Designing a minibinder against a bacterial leucine-rich repeat protein

The target is a leucine-rich repeat domain-containing protein from Gammaproteobacteria. Its site is a patch of helices and loops where leucines sit among polar and charged residues. The binder is a helical protein of 72 residues. All structures and binding outcomes here are computer predictions, and none has been measured.

Target sequence: MAGCKSYSVSLNNNTIYTPLPLFNDFAIGDTHLSDCVEQTINDKKITKAEDLKQLNCSHAGISSLAGLEKFYHLEQINLSENNLQSISALKNFSKLEVLILRKNNLTSAEPLLGMLALRELDVSENVKLACNDLKQLAANTNKDDLKLTLPEQCK

Starting binder: NNKEKEELLKEAREILSKYMSEEDLELAEAFLESRAASGFKISEEFDYDFDEEDERILRRFIKLLKYKAKKQ

Computed backbone of the complex, before any changes:
């Protein structure tokens, strides 16, 4: 775990600048997801959960999103090529516009129906994903408002 | 009747509050109430002054409500 150096600037014994520490008030049980989130926070110098707007954790061996709920201001998420069976942790991500879930183990698209702000969704290569809710998702949106990439069994 | 209508509007407000400001929620509730009597038909025009993003959200939400009602 890489530490982040901090410093303060003082003038006449008055501190005039102290950089905020990186955001660390979260608990994610899946170690692969935790490592990816921590790396992203470090790389982007995130000091508040609400400032994490984009997350790319593709091909990371992730099996669970539990604990990601605190980052509900995320606008773009790439979780392609993982081992996810559920995305229920994302249900309150009202700012989410781009969601890439290609090549996972999802079986239900029901949680996606309530993600009303989506503009791009890729659920291709989820070979056991039921098509009924995906067809409804497509029917709920105008074709120009959502770029929807479907698995082969639902085309 | 009025109790079922009140519960539906309360549920809609809880969902839409994730997407809209308080002022816009009041407009959305008024819009939904006026459309409930007509079976949640989506019109080409909104009677209330919504911006384009709120209209997109509300159109998707109405279709979601119709879908959930059919599954009932």
């Amino acid at each position: 775990m890489a530490g982040c150096k901090s410093y303060s600037v003082s003038l006449n014994n008055n501190t005039i600048y102290t950089p905020l520490p990186l955001f660390n008030d979260f608990a994610i049980g899946d170690t692969h997801l935790s490592d990816c989130v921590e790396q992203t926070i470090n790389d982007k110098k995130i000091t508040k959960a609400e400032d994490l707007k984009q997350l790319n954790c593709s091909h990371a061996g992730i099996s669970s999103l539990a604990g990601l709920e605190k980052f509900y201001h995320l606008e773009q998420i790439n979780l392609s090529e993982n081992n996810l069976q559920s995305i229920s942790a994302l249900k309150n991500f009202s700012k989410l516009e781009v969601l890439i879930l290609r090549k996972n183990n999802l079986t239900s698209a029901e949680p996606l129906l309530g993600m009303l702000a989506l503009r791009e969704l890729d659920v291709s290569e989820n070979v056991k994903l039921a098509c009924n809710d995906l067809k409804q998702l497509a029917a709920n949106t105008n074709k120009d408002d959502l770029k929807l990439t479907l698995p082969e069994q639902c085309k | 009747n009025n109790k079922e209508k009140e519960e539906l509007l309360k549920e809609a407000r809880e969902i839409l509050s994730k997407y809209m400001s308080e002022e816009d929620l009041e407009l959305a509730e008024a819009f939904l109430e006026s459309r409930a009597a007509s079976g949640f038909k989506i019109s080409e025009e909104f009677d209330y002054d919504f911006d384009e993003e709120d209209e997109r959200i509300l159109r998707r939400f109405i279709k979601l409500l119709k879908y959930k009602a059919k599954k009932q």

At the start, the binder's third helix makes most of the contacts. Its Ile57 and Phe61 rest on target Leu116, its Leu64 and Tyr67 rest on Leu113, and its Arg60 hydrogen bonds to the target backbone. From the first helix, Lys18 and Tyr19 reach target Ser94. Each mutant is compared with the parent sequence, meaning the best design so far. Substitutions are always in the binder.

What happens with aspartate in place of loop residue Ser21, histidine in place of Phe31 in the second helix, and phenylalanine in place of Leu64?

Result: The mutant is predicted to impair binding severely and is dropped. In the parent, only Leu64 of the three has a steady contact, with target Leu113. The mutant cannot be placed reliably, so its contacts offer no explanation.

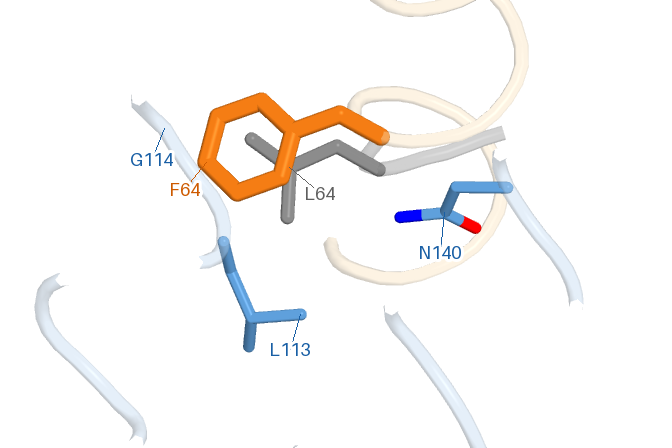
Phenylalanine in place of Leu64 near target Leu113, Gly114 and Asn140, with the old side chain gray, the new one orange and target residues blue. Throughout, dashed lines are the polar contacts of just the one model drawn; only those that persist from model to model count as bonds in the text.

What about just aspartate in place of Ser21 and histidine in place of Phe31?

Result: This mutant is inferior by the score, so the starting design stays. Asp21 makes no lasting contact, while His31 hydrogen bonds to the backbone of target Lys91 and Gly114 and lies against Ser94, Gly114 and Leu116. However, the binder shifts, and its Lys18 and Tyr19 let go of Ser94, which may offset the gain.

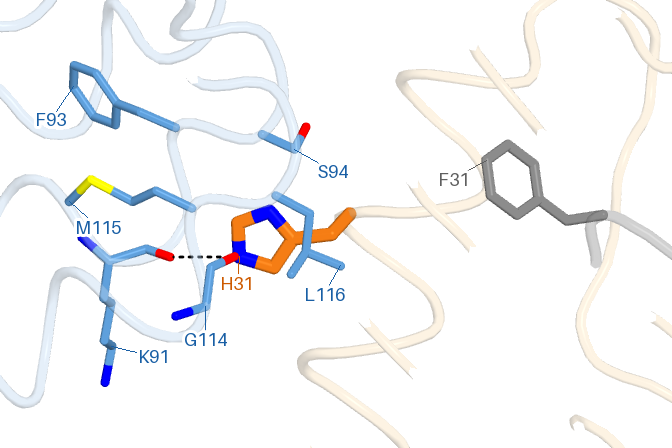
Histidine in place of Phe31 near target Lys91, Ser94, Gly114 and Leu116, with the old binder laid onto the new pose.

How does glycine in place of loop residue Met20 fare, with histidine in place of Phe31 and phenylalanine in place of Leu64?

Result: The combination is predicted to improve binding and becomes the parent sequence. His31 sits against target Ser94, Leu116 and Ala117 and hydrogen bonds to the Leu116 backbone. Phe64 covers Gly114 as well as Leu113, plausibly because glycine leaves room for a flat ring. Binder Leu27 also reaches Gly114 and Lys71 pairs with target Asp133, though the first helix again releases Ser94.

Neither methionine nor glycine at position 20 holds the target. Yet the same His31 and Phe64 did badly alongside Asp21, so the loop may influence how the helices are presented.

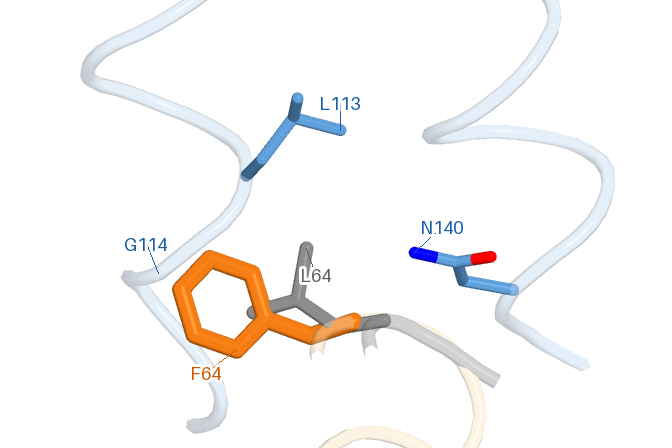
Phenylalanine in place of Leu64 beside target Leu113, Gly114 and Asn140.

What comes of alanine in place of Ile15 in the first helix and isoleucine in place of Ala28 in the second?

Result: The pair is superior by the score, and both substitutions are carried forward. Position 15 has no steady target contact either way, and Ile28 adds only a graze of target Leu116. That hardly explains the gain. Shrinking one side chain while enlarging another may adjust the binder's own packing.

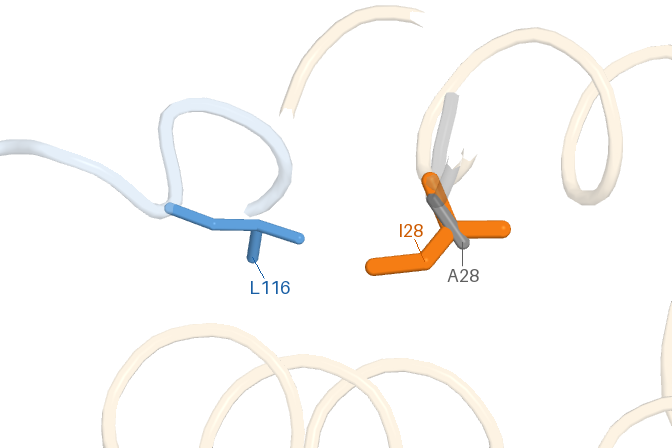
Isoleucine in place of Ala28 near target Leu116.

How does the design respond to serine in place of Glu23 and phenylalanine in place of Leu27, both in the second helix, plus aspartate in place of Glu53 in the third?

Result: A large loss of binding is predicted, and the parent stands. Position 23 stays clear of the target, Phe27 meets Gly114 and Leu116 as leucine did, and Asp53 gains a salt bridge to target Arg119 where glutamate only brushed Ala117. The contacts leave the loss unexplained.

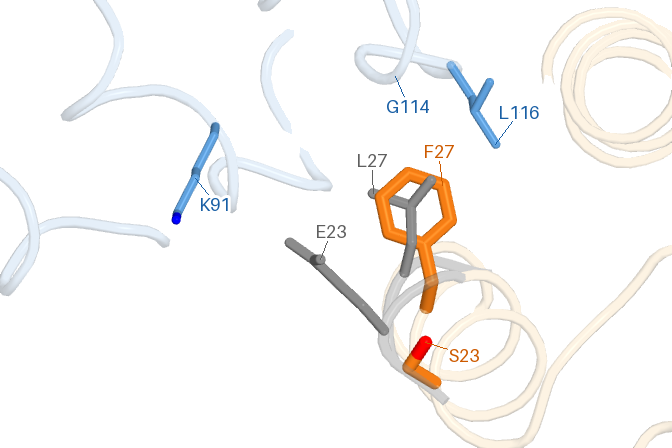
Phenylalanine in place of Leu27 and serine in place of Glu23, with target Lys91, Gly114 and Leu116.

What about tyrosine in place of Phe64 and arginine in place of Lys71, near the end of the third helix?

Result: The mutant is about level by the score and is not adopted. Tyr64 keeps the ring's contacts with target Leu113 and Gly114. Arg71 keeps the salt bridge to Asp133 and adds another to Glu110, with no evident benefit. Both substitutions preserve the existing chemistry, which probably explains the tolerance.

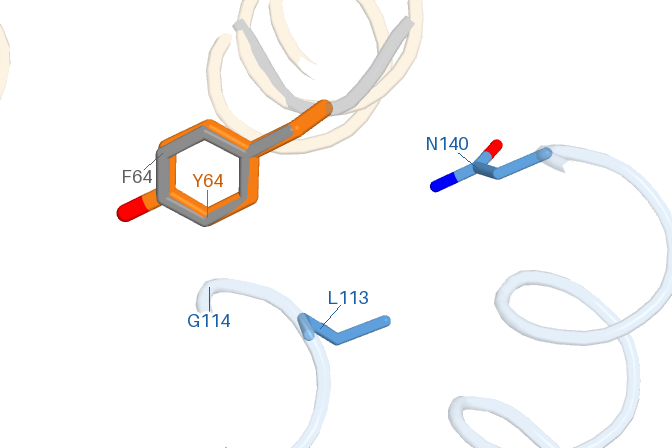
Tyrosine in place of Phe64 beside target Leu113, Gly114 and Asn140.

What follows from valine in place of Ala30 in the second helix, with glutamine in place of Arg56 and leucine in place of Tyr67 in the third?

Result: These are predicted to impair binding greatly and are discarded. Val30 merely grazes target Ser94, where alanine made a backbone hydrogen bond. Gln56 still lies against Asp145 but has no positive charge to complement it. Leu67 moves toward Ala139 and Asn140, giving up tyrosine's contact with Leu113 and its hydrogen bond to Asp133. Any of these could contribute, despite some new contacts elsewhere.

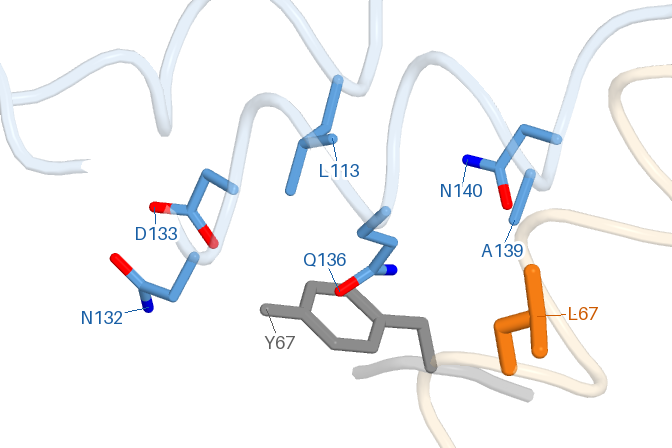
Leucine in place of Tyr67 among target Leu113, Asp133, Gln136, Ala139 and Asn140.

What is the effect of alanine in place of Ser34 in the second helix and methionine in place of Glu55 in the third?

Result: Predicted binding is essentially unchanged, and the parent is kept. Ala34 settles against target Lys95, which serine only skimmed, and position 55 makes no steady contact before or after. Both appear peripheral.

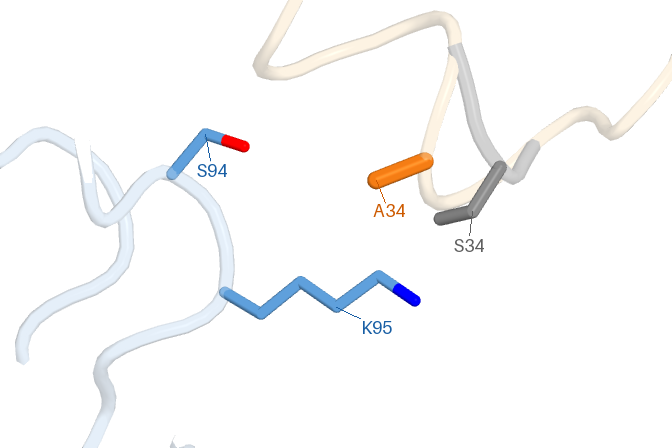
Alanine in place of Ser34 near target Ser94 and Lys95.

How do arginine in place of Glu53 and asparagine in place of Phe64 compare?

Result: They roughly tie with the parent by the score and are not kept. Arg53 forms a salt bridge with target Glu97. Asn64 loses the ring's contact with Gly114 but stays against Leu113 and hydrogen bonds to its backbone. A neutral amide may therefore substitute for the ring, although Arg53 could be masking a cost.

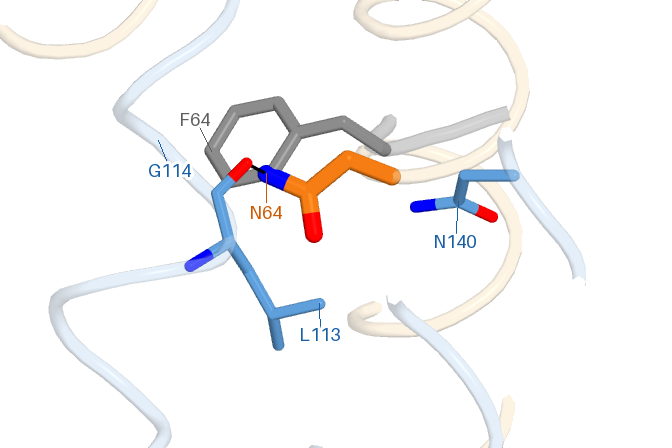
Asparagine in place of Phe64 beside target Leu113, Gly114 and Asn140.

What happens with asparagine in place of His31, tyrosine in place of Arg60 and asparagine in place of Lys63?

Result: The mutant is predicted to impair binding and is set aside. Asn31 keeps the packing but loses the hydrogen bond to the target's Leu116 backbone. Arg60 had bonded to Thr141 and the backbone of Leu116, Leu118 and Asp145, whereas Tyr60 bonds to the Leu113 backbone instead. Asn63 adds a bond to the backbone of Asn140, which lysine only leaned on. Arginine can donate hydrogen bonds in several directions at once, so its removal is a likely cost.

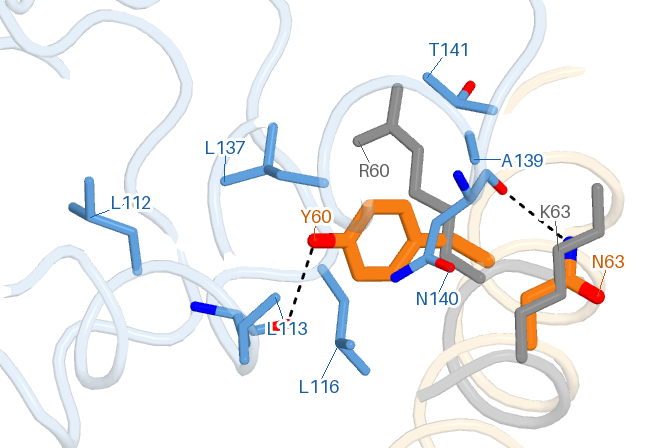
Tyrosine in place of Arg60 and asparagine in place of Lys63, with target Leu113, Leu116, Asn140 and Thr141.

What about aspartate in place of Glu23, valine in place of His31 and isoleucine in place of loop residue Phe40?

Result: By the score this mutant is inferior, and the parent remains. Positions 23 and 40 stay off the target. Val31 still meets target Ser94 and Leu116, but its side chain cannot hydrogen bond. The bonds from binder Ala30 to Ser94 and Arg60 to Thr141 also vanish, suggesting that histidine helps seat its neighbours.

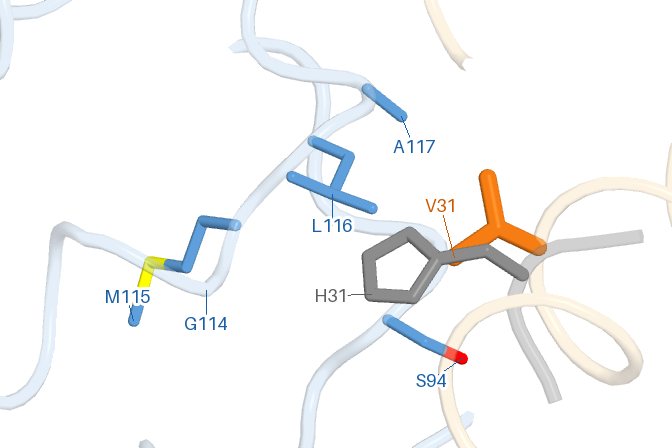
Valine in place of His31 near target Ser94, Leu116 and Ala117.

How does the third helix take tyrosine in place of Phe61, aspartate in place of Phe64 and glutamine in place of Lys71?

Result: Predicted binding falls sharply, and none is retained. Tyr61 rests on target Leu116 as before. Asp64 loses Gly114 and puts a charge against hydrophobic Leu113, while Gln71 forfeits the salt bridge to Asp133. Since asparagine was tolerated at position 64, charge is a more plausible problem there than size.

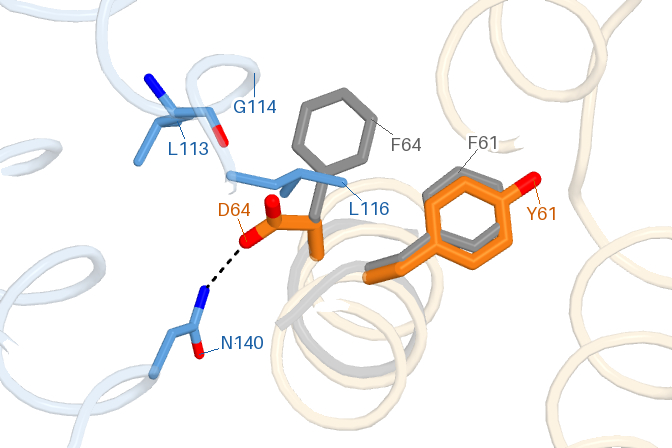
Aspartate in place of Phe64 and tyrosine in place of Phe61, with target Leu113, Gly114, Leu116 and Asn140.

What if two starting residues return, phenylalanine in place of His31 and leucine in place of Phe64?

Result: The mutant is far inferior by the score and is rejected. Phe31 adds contact with target Met115 and Ala117 but lacks the bond to the Leu116 backbone, and Leu64 no longer reaches Gly114. Binder Ala30 also loses its bond to Ser94. His31 and Phe64 thus matter as a pair in this parent, though their shares cannot be separated.

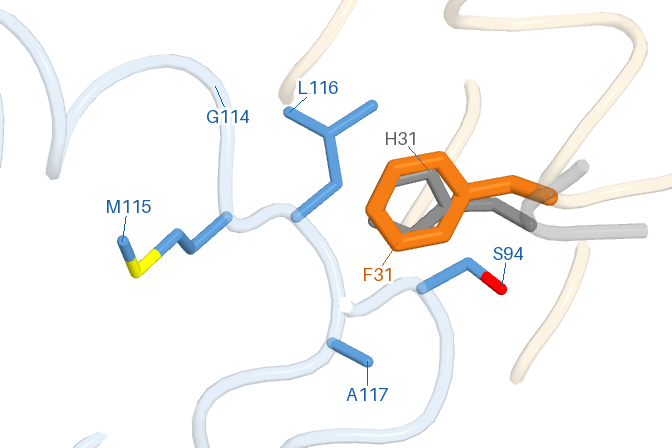
Phenylalanine in place of His31 near target Ser94, Met115, Leu116 and Ala117.

What comes of glutamate in place of Phe64 and phenylalanine in place of Tyr67?

Result: These are predicted to impair binding heavily, leaving the parent in place. Glu64 turns from target Leu113 and Gly114 to hydrogen bond with Gln136 and Asn140. Phe67 also leaves Leu113 and has no hydroxyl to offer Asp133. Binder Arg60 loses its bonds to Leu116, Leu118 and Thr141. Arg56 picks up backbone bonds nearby, but apparently cannot compensate.

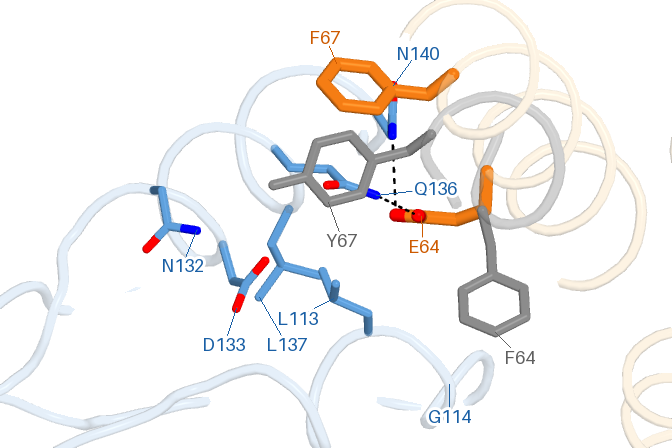
Glutamate in place of Phe64 and phenylalanine in place of Tyr67, with target Leu113, Asp133, Gln136 and Asn140.

What about histidine in place of Arg56, glutamate in place of Arg60 and leucine in place of Tyr67?

Result: The mutant is greatly inferior by the score and is dropped. No trustworthy pose emerges, so only the old contacts can guide us. Both arginines lay by target Asp145, and Tyr67 bonded to Asp133. Glutamate would probably be repelled by the backbone oxygens that suit Arg60.

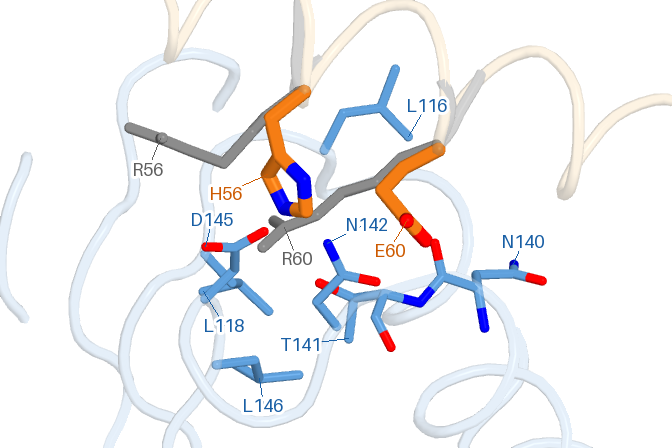
Glutamate in place of Arg60 and histidine in place of Arg56 near target Leu116, Leu118 and Asp145, with the mutant laid onto the parent's pose.

What happens with glutamate in place of Ser34, proline in place of Arg56 and phenylalanine in place of Ile57?

Result: A steep drop in binding is predicted, and the parent holds. The old residues touched target Lys95, Asp145 and Leu116 respectively, but the mutant's placement is too uncertain to read. Proline may disrupt the third helix, and phenylalanine may crowd Leu116.

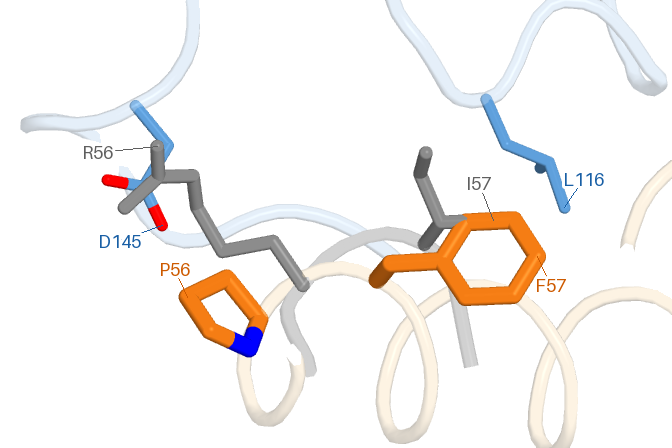
Proline in place of Arg56 and phenylalanine in place of Ile57, with target Leu116 and Asp145.

The best design overall carries Ala15, Gly20, Ile28, His31 and Phe64. It is far superior to the start by the score, and its interface is predicted with confidence.

Final binder: NNKEKEELLKEAREALSKYGSEEDLELIEAHLESRAASGFKISEEFDYDFDEEDERILRRFIKFLKYKAKKQ

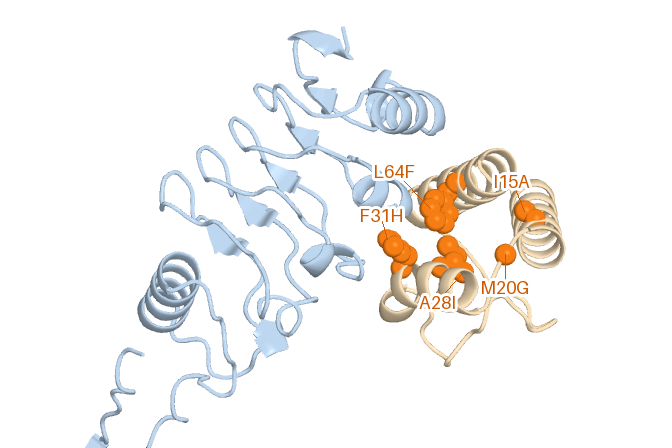
The final complex, with the target pale blue, the binder pale orange and side chains that differ from the start as orange spheres.

The predictions favor a binder that covers the target's leucines while hydrogen bonding to the backbone around them. Binder Leu27, Ile57 and Phe61 supply hydrophobic cover for target Leu116. Histidine at position 31 both packs there and bonds to the backbone, with small Ala30 beside it at target Ser94. Arginine at position 60 ties together the Leu116 and Asp145 regions, flanked by Arg56 on Asp145 and Lys63 on Asn140. Position 64 suits an aromatic ring over target Leu113 and Gly114, or possibly asparagine. Target Asp133 is best met by tyrosine at position 67 and a positive side chain at 71.

Because substitutions came in groups, the cautions are inferences. The predictions argue against acids at positions 60 and 64, proline within the third helix, and giving up the hydrogen bonds of His31, Arg60 or Tyr67. Extra salt bridges at the rim bring no predicted gain in these mutants.